Our starting design is an 89-residue minibinder that lays its third and fourth helices across a loop-rich surface of an unsaturated rhamnogalacturonyl hydrolase from Bacillota. Every structure and outcome here is a model prediction, and experiments might show something different.

The target: MLEMVKEAEYELLHYPKRSKLKRGMKTLAGRKQEPADKINWPNGLLAKSLVDYYMQNKNSEEARIIIKCLQKYYDRWIKKGCKMHYLDDAFSGMALIDLHAITGEEKYKKAADAMFHYLMEHETDRAGSFPYRPKQKTDYIFADGIGLVCPFLCKYGSTYQDINALNLAVTQIQNFISKGMDEKTGLPYHGYHYESGVKYGIIGWGRAVGWLMIGMAESLAYMEQSNPSYEVIKQAYRRIVDKVEAYQLEGGLYSWQLGAKEGPADTSATAMILYAIARSLDTKVLIGIHKSRMMRGREALWNCVKEGKIYGCLAECHGFSMYPQVYGAYPWSLGPALSLFVMTKEQEA

The starting binder: MEVEISVDMSAKELAEILRSASKEELLEALSRIRRKRRKGKLPLKEASMLIEIIYYMMQNRDRPIDEYVRYFETVMEGLEYGEEFEEEE

Co-folded model of the target and the binder:
Amino acid sequence: MLEMVKEAEYELLHYPKRSKLKRGMKTLAGRKQEPADKINWPNGLLAKSLVDYYMQNKNSEEARIIIKCLQKYYDRWIKKGCKMHYLDDAFSGMALIDLHAITGEEKYKKAADAMFHYLMEHETDRAGSFPYRPKQKTDYIFADGIGLVCPFLCKYGSTYQDINALNLAVTQIQNFISKGMDEKTGLPYHGYHYESGVKYGIIGWGRAVGWLMIGMAESLAYMEQSNPSYEVIKQAYRRIVDKVEAYQLEGGLYSWQLGAKEGPADTSATAMILYAIARSLDTKVLIGIHKSRMMRGREALWNCVKEGKIYGCLAECHGFSMYPQVYGAYPWSLGPALSLFVMTKEQEA
Amino acid sequence: MEVEISVDMSAKELAEILRSASKEELLEALSRIRRKRRKGKLPLKEASMLIEIIYYMMQNRDRPIDEYVRYFETVMEGLEYGEEFEEEE
Repeated sequence: MLEMVKEAEYELLHYPKRSKLKRGMKTLAGRKQEPADKINWPNGLLAKSLVDYYMQNKNSEEARIIIKCLQKYYDRWIKKGCKMHYLDDAFSGMALIDLHAITGEEKYKKAADAMFHYLMEHETDRAGSFPYRPKQKTDYIFADGIGLVCPFLCKYGSTYQDINALNLAVTQIQNFISKGMDEKTGLPYHGYHYESGVKYGIIGWGRAVGWLMIGMAESLAYMEQSNPSYEVIKQAYRRIVDKVEAYQLEGGLYSWQLGAKEGPADTSATAMILYAIARSLDTKVLIGIHKSRMMRGREALWNCVKEGKIYGCLAECHGFSMYPQVYGAYPWSLGPALSLFVMTKEQEA
Repeated sequence: MEVEISVDMSAKELAEILRSASKEELLEALSRIRRKRRKGKLPLKEASMLIEIIYYMMQNRDRPIDEYVRYFETVMEGLEYGEEFEEEE
């Protein structure tokens, strides 16, 4: 596990890596270049996993190193003015709120406020849902957005007593459950066109499932049970879990697209789905019958770790519906897997 | 008997070919596309599009043909819109 922590620290400060040639080509074509140290969602997953490790290991030398690493990541972005470029930058708000609580430094609270302000001013469709990439696909609501945005909104709303943040998250979740699900299978599409309602992408893309489940699991973790929407979302989440678990492969992993039983298995889909289930077992949203399947998958996922890296991770989706069949070691397996292993660590001799 | 598809086909042509293919024929086509990709004979972006289309078809064999056509049109738009894939070692 410590090798994974060190890998997450390294990746948090260096991902994404871009070749100098490709950066030069984008500049020559006049396209906007992303700053090397800007906040982004893959690093948000890594930052969260590091905070999760920190919370279980506060007295270690590694805990001090983790806090300095997190400060380096967030301080760079804060110094540049807390600029948000995309909705999915919001996932970095998860560890940011914790960093405020851990350090007491007001700059982290102000940065979280800036992130929430961006979301409050972001365009929506008529139902109140966020289009995922307004500049590229302004007409589409994606499952990814549920997992990338709603956990921050609920954590922010709970931590800082802001009902508007909670209501915004509830709106995103309820709209996607109503409009983005395949009736026959009970699994999500990647997304939907919000004007026409036409579904977008394949059914049961492993990370779309993972993001939806993380979004719902984390939001339920921060919502008060007295919230009128809590029970409705919880029951919808439980139904989704039941449908998803039917697709767990014999070895314990999940495929890149749940119905593709021949694989390849995808460690990012696996890590995200299992993390959501483990989180939900911890918060009592799920009951103990889910534990044995989760632990079997957790052990299978552990066997994919080599020298602190987790392999078998499906590459990033391109064009919002293209799922390149390239497998490697990427932050979106490493982060959720580390968070899962921290949460499920046994305290044996 | 052998299913051959390419990115140069229309969404309607793809839908007609793939809707009539058996699951075994779709798996064989998938294997051929993956082999071409490994040998560098098919660009990663094109291979990914064809693989997605095959998996959608294997998953959705009982749907009206116009639903396949609409979905494949969406996937083909992604091919035109997406950034160049970065290959990492």

The binder's third helix runs from the target's Met322 and Val326 past Ile202 to Glu262. In the following loop, the binder's Arg63 forms a salt bridge with the target's Asp182, and the fourth helix then returns across target residues Tyr200 to Ile202. Each trial alters the best binder so far, the incumbent.

We begin with E52D, which is predicted to be harmless, though no improvement. In the third helix, the binder's Glu52 rests against the target's Ile202 and Tyr323. The shorter aspartate gives up Ile202 but hydrogen bonds to the Tyr323 backbone. The pose shifts, trading contacts elsewhere, and the starting design stays.

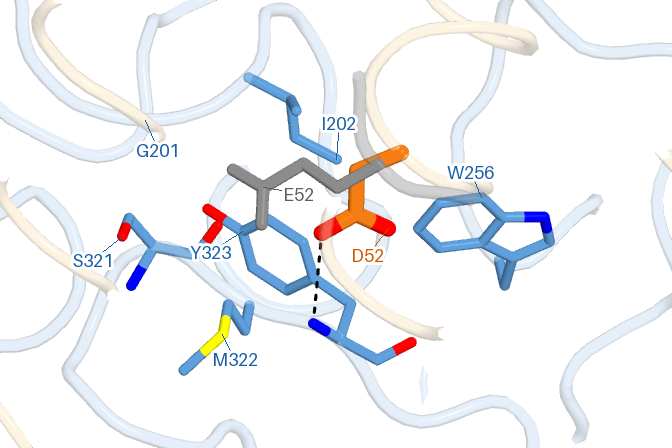
E52D near the target's Ile202 and Tyr323, with the old side chain gray, the new one orange and target residues blue. Throughout, dashed lines are the polar contacts of just the one model drawn; the discussion ignores those that don't recur across predictions.

Next, L79I leaves the score about level. The binder's Leu79, in the fourth helix, leans on the target's Met322, whereas isoleucine finds no lasting partner in a shifted pose. That contact seems dispensable, but we keep leucine.

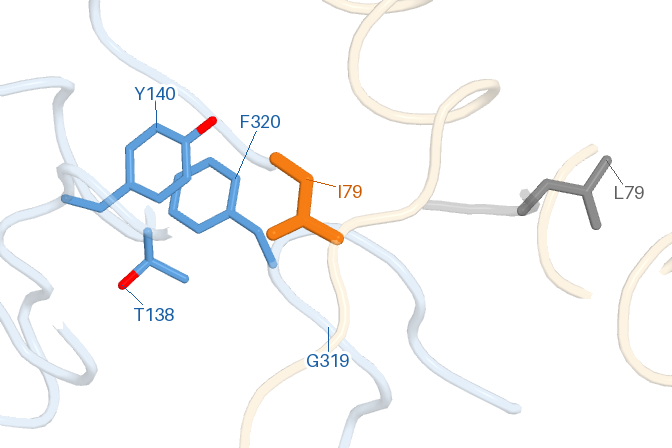
L79I, with the old binder overlaid on the new pose, near the target's Gly319 and Phe320.

With Q59R, predicted binding is essentially unchanged. Late in the third helix, the binder's Gln59 touches the target's Ile203 and hydrogen bonds to its backbone. The longer arginine instead bonds to Tyr247 and meets Gly259 as the binder shifts. One polar contact apparently substitutes for another, and glutamine remains.

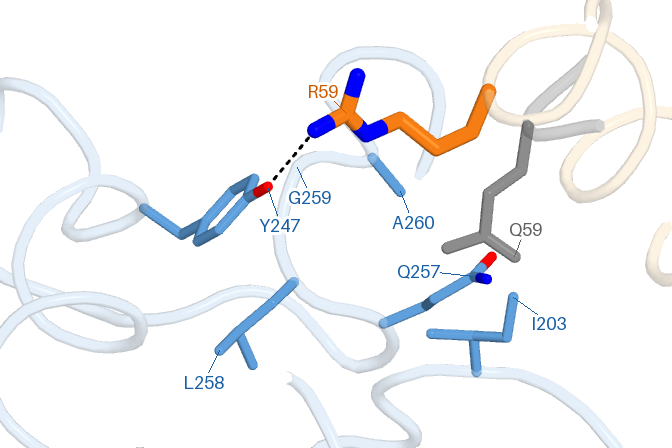
Q59R among the target's Ile203, Tyr247 and Gly259.

The pair S48W+R63Q is inferior by the score. In the incumbent, the binder's Ser48, on the third helix, sits against the target's Pro324, while Arg63 engages Asp182 and Tyr189. The variant cannot be placed reliably, so its contacts are unknown. Tryptophan may crowd the site, and glutamine cannot make a salt bridge, but this trial cannot separate the two. Both are dropped.

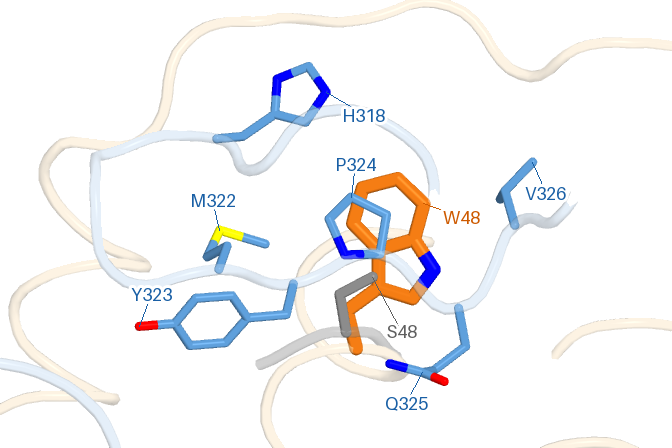
S48W near the target's Pro324, Gln325 and Val326.

E52Q+T74Q is predicted to bind far better. The binder's Gln52 still lies against the target's Tyr323, now meets Met322, and hydrogen bonds to the backbones of Ser321 and Tyr323. In the fourth helix, Thr74 only rests on the target's Tyr200. Gln74 keeps that contact, bonds to the backbones of Lys199 and Gly201, and uses its own backbone to bond with Ser321.

An amide can both donate and accept hydrogen bonds, which plausibly suits this exposed backbone. The pose shifts and some earlier bonds disappear, including Arg63's to the target's Tyr189. Neither replacement can claim the gain alone, and both enter the new incumbent.

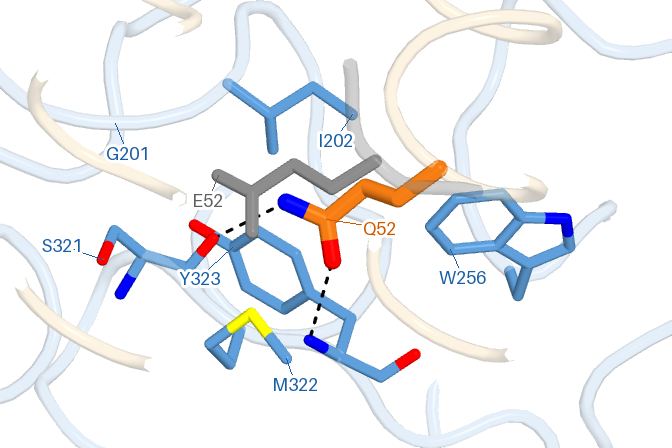
E52Q beside the target's Ser321, Met322 and Tyr323.

Y71M, in the fourth helix, is predicted to be helpful. The binder's Tyr71 covers the target's Gly201 and Ile202, while methionine retains Ile202. The contacts do not explain the gain, although a flexible, nonpolar chain may fit there more easily than a rigid ring. Met71 is carried forward.

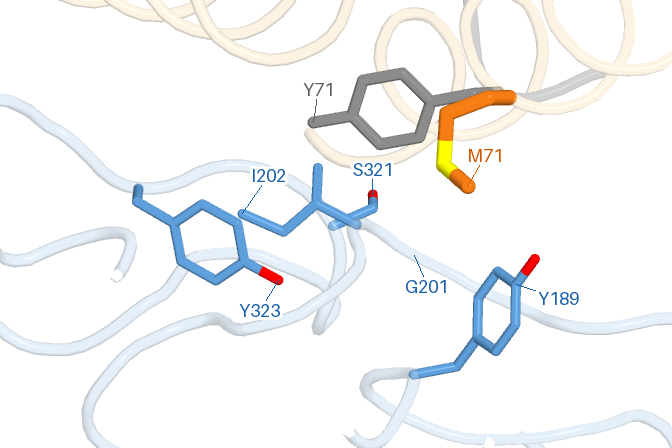
Y71M next to the target's Gly201 and Ile202.

Now take R63Q alone: the predicted harm is large. The binder's Arg63 pairs with the target's Asp182, but neutral glutamine only grazes Asp182, Lys184 and Ile203. The binder's Tyr56 also loses Ile203. The loop seems to need its hold on Asp182, so arginine stays.

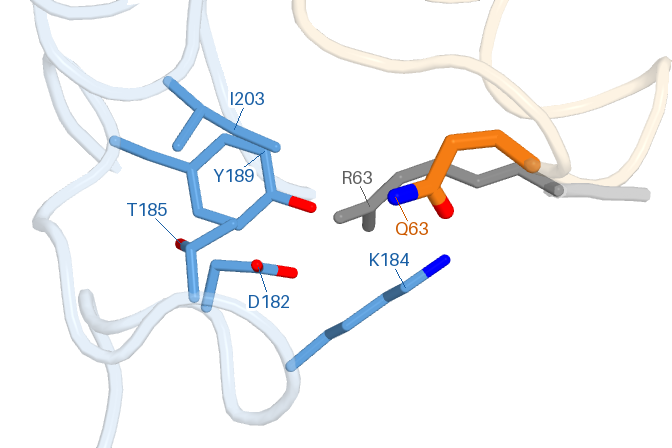
R63Q facing the target's Asp182, Lys184 and Ile203.

For Y56Q, the prediction is better binding. In the third helix, the binder's Tyr56 lies over the target's Ile202 and Ile203. Glutamine keeps Ile202, adds Gln257 and hydrogen bonds to the Ile203 backbone, so it may serve both the greasy side chain and the polar backbone nearby. Among other adjustments, the binder's Tyr55 regains a bond to the target's Glu262. Gln56 joins the incumbent.

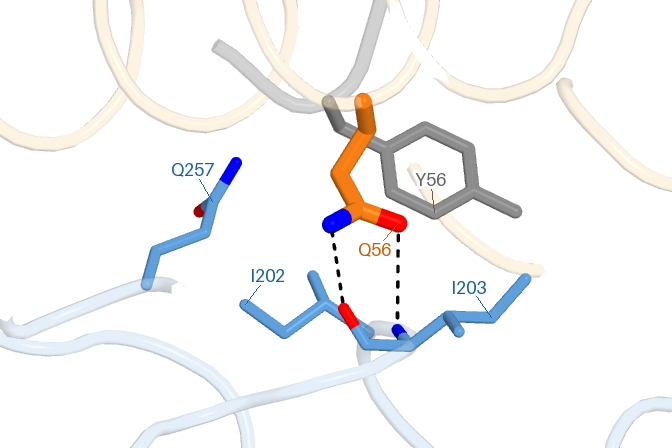
Y56Q with the target's Ile202, Ile203 and Gln257.

Q74N makes little difference to the score. Like the binder's Gln74, asparagine contacts the target's Tyr200 and bonds to Gly201 and Ser321, but it misses the Lys199 backbone. A shorter amide appears sufficient, though the incumbent keeps glutamine.

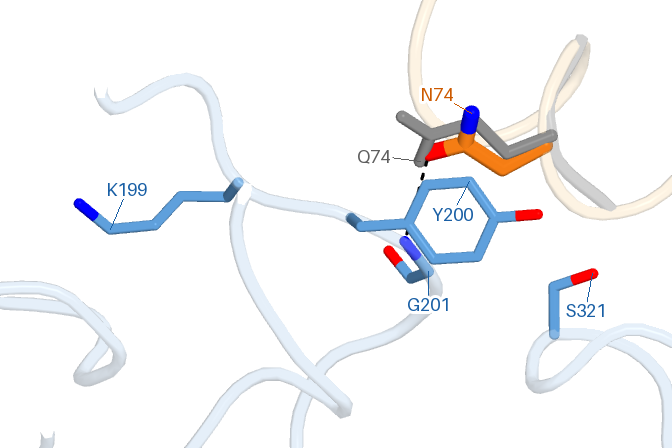
Q74N along the target's Lys199, Tyr200, Gly201 and Ser321.

F85Q is predicted to be neutral. The binder's Phe85, in the fifth helix, now rests on the target's Gln136, which glutamine merely brushes. The ring probably contributes little here, but with nothing gained it stays.

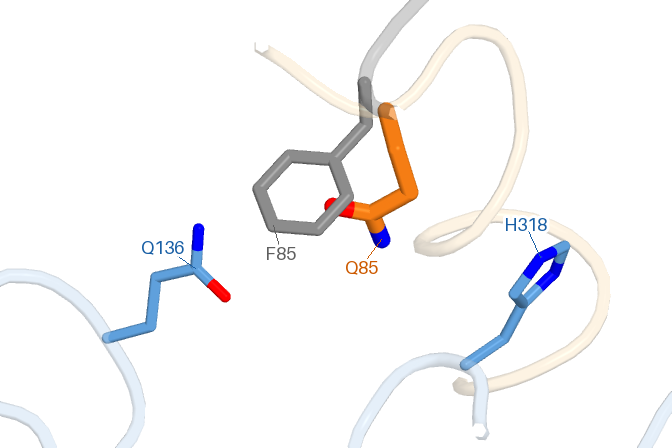
F85Q near the target's Gln136 and His318.

Y55F scores about the same as the incumbent. On the third helix, the binder's Tyr55 touches the target's Ala260 and hydrogen bonds to Glu262. Phenylalanine lacks the hydroxyl but nestles against Trp256, Ala260 and Glu262. Extra packing may offset the lost bond, and tyrosine is retained.

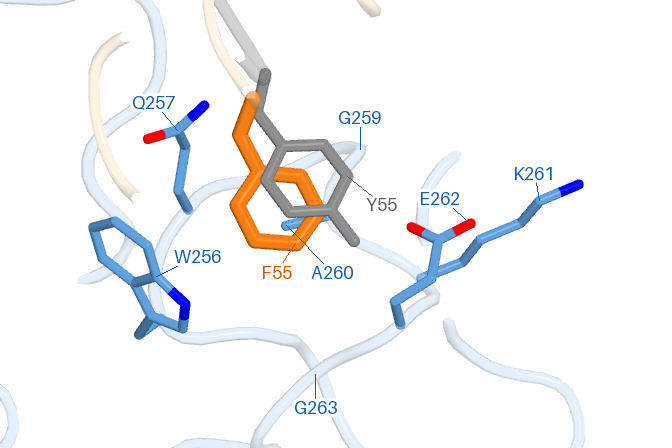
Y55F beside the target's Trp256, Ala260 and Glu262.

The replacement R63H is predicted to be harmless, without being helpful. The binder's Arg63 pairs with the target's Asp182, while also lying against the like-charged Lys184. Histidine touches both and hydrogen bonds to Asp182. Since glutamine makes no such bond, a firm polar link seems to matter more than a full positive charge. The incumbent is unchanged.

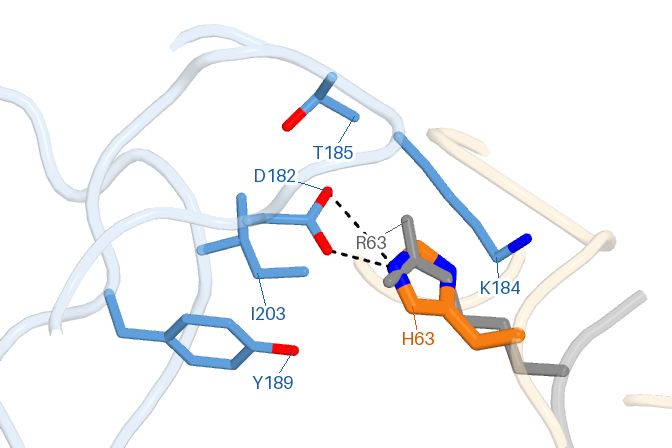
R63H facing the target's Asp182 and Lys184.

Together, R63V+E89I are far inferior by the score. The binder's Val63 cannot bond to the target's Asp182 and only skims Tyr189. At the binder's tip, Ile89 removes Glu89's like-charge approach to the target's Glu316, but finds no stable contact, and the pose shifts. Losing Asp182 fits the other results at position 63, although neither replacement is tested alone. Neither is kept.

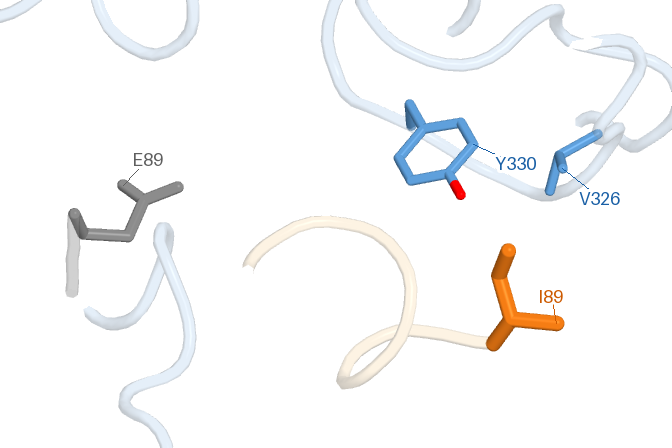
E89I, with the old binder overlaid on the new pose, near the target's Val326 and Tyr330.

Q56F is predicted to bind much worse. Phenylalanine covers the target's Ile202 and Ile203, but surrenders the Gln257 contact and the Ile203 backbone bond made by the binder's Gln56. Further along the helix, the binder's Leu44, Lys45 and Met49 lose contacts, although Tyr55 gains some. Both rings tried here trail glutamine, suggesting that packing alone is not enough. Gln56 stays.

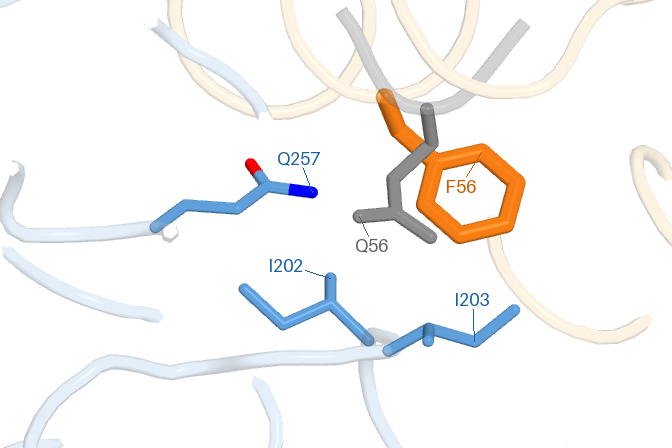
Q56F against the target's Ile202, Ile203 and Gln257.

The best design overall therefore carries E52Q+Y56Q+Y71M+T74Q. It is far superior to the start by the score, and its interface is predicted with confidence.

Its sequence: MEVEISVDMSAKELAEILRSASKEELLEALSRIRRKRRKGKLPLKEASMLIQIIYQMMQNRDRPIDEYVRMFEQVMEGLEYGEEFEEEE

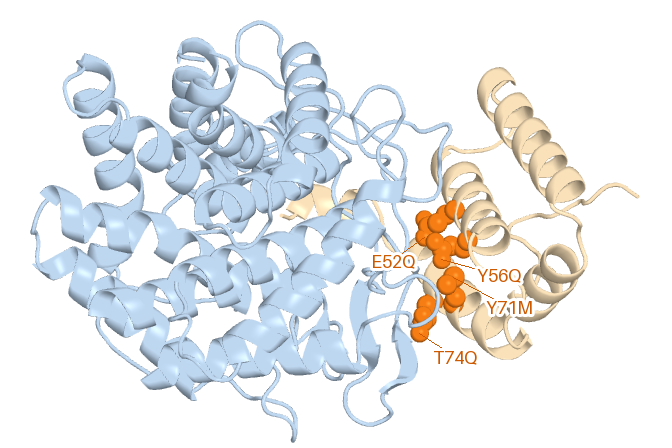
The final complex, with the target pale blue, the binder pale orange and side chains that differ from the start as orange spheres.

So what does this target want? The predictions favor amides that reach its exposed backbone: glutamine at binder position 52 for Ser321 and Tyr323, glutamine at 56 for Ile203, and glutamine or asparagine at 74 for Gly201, bearing in mind that the gain at 52 and 74 comes as a pair. They prefer methionine to tyrosine at binder position 71, against the target's Ile202, and want arginine or histidine at 63 to hold the target's Asp182.

Binder position 55 accepts tyrosine or phenylalanine, while 59, 79 and 85 tolerate the alternatives tried. What the predictions discourage is an aromatic ring at 56, or a residue at 63 that lets go of Asp182.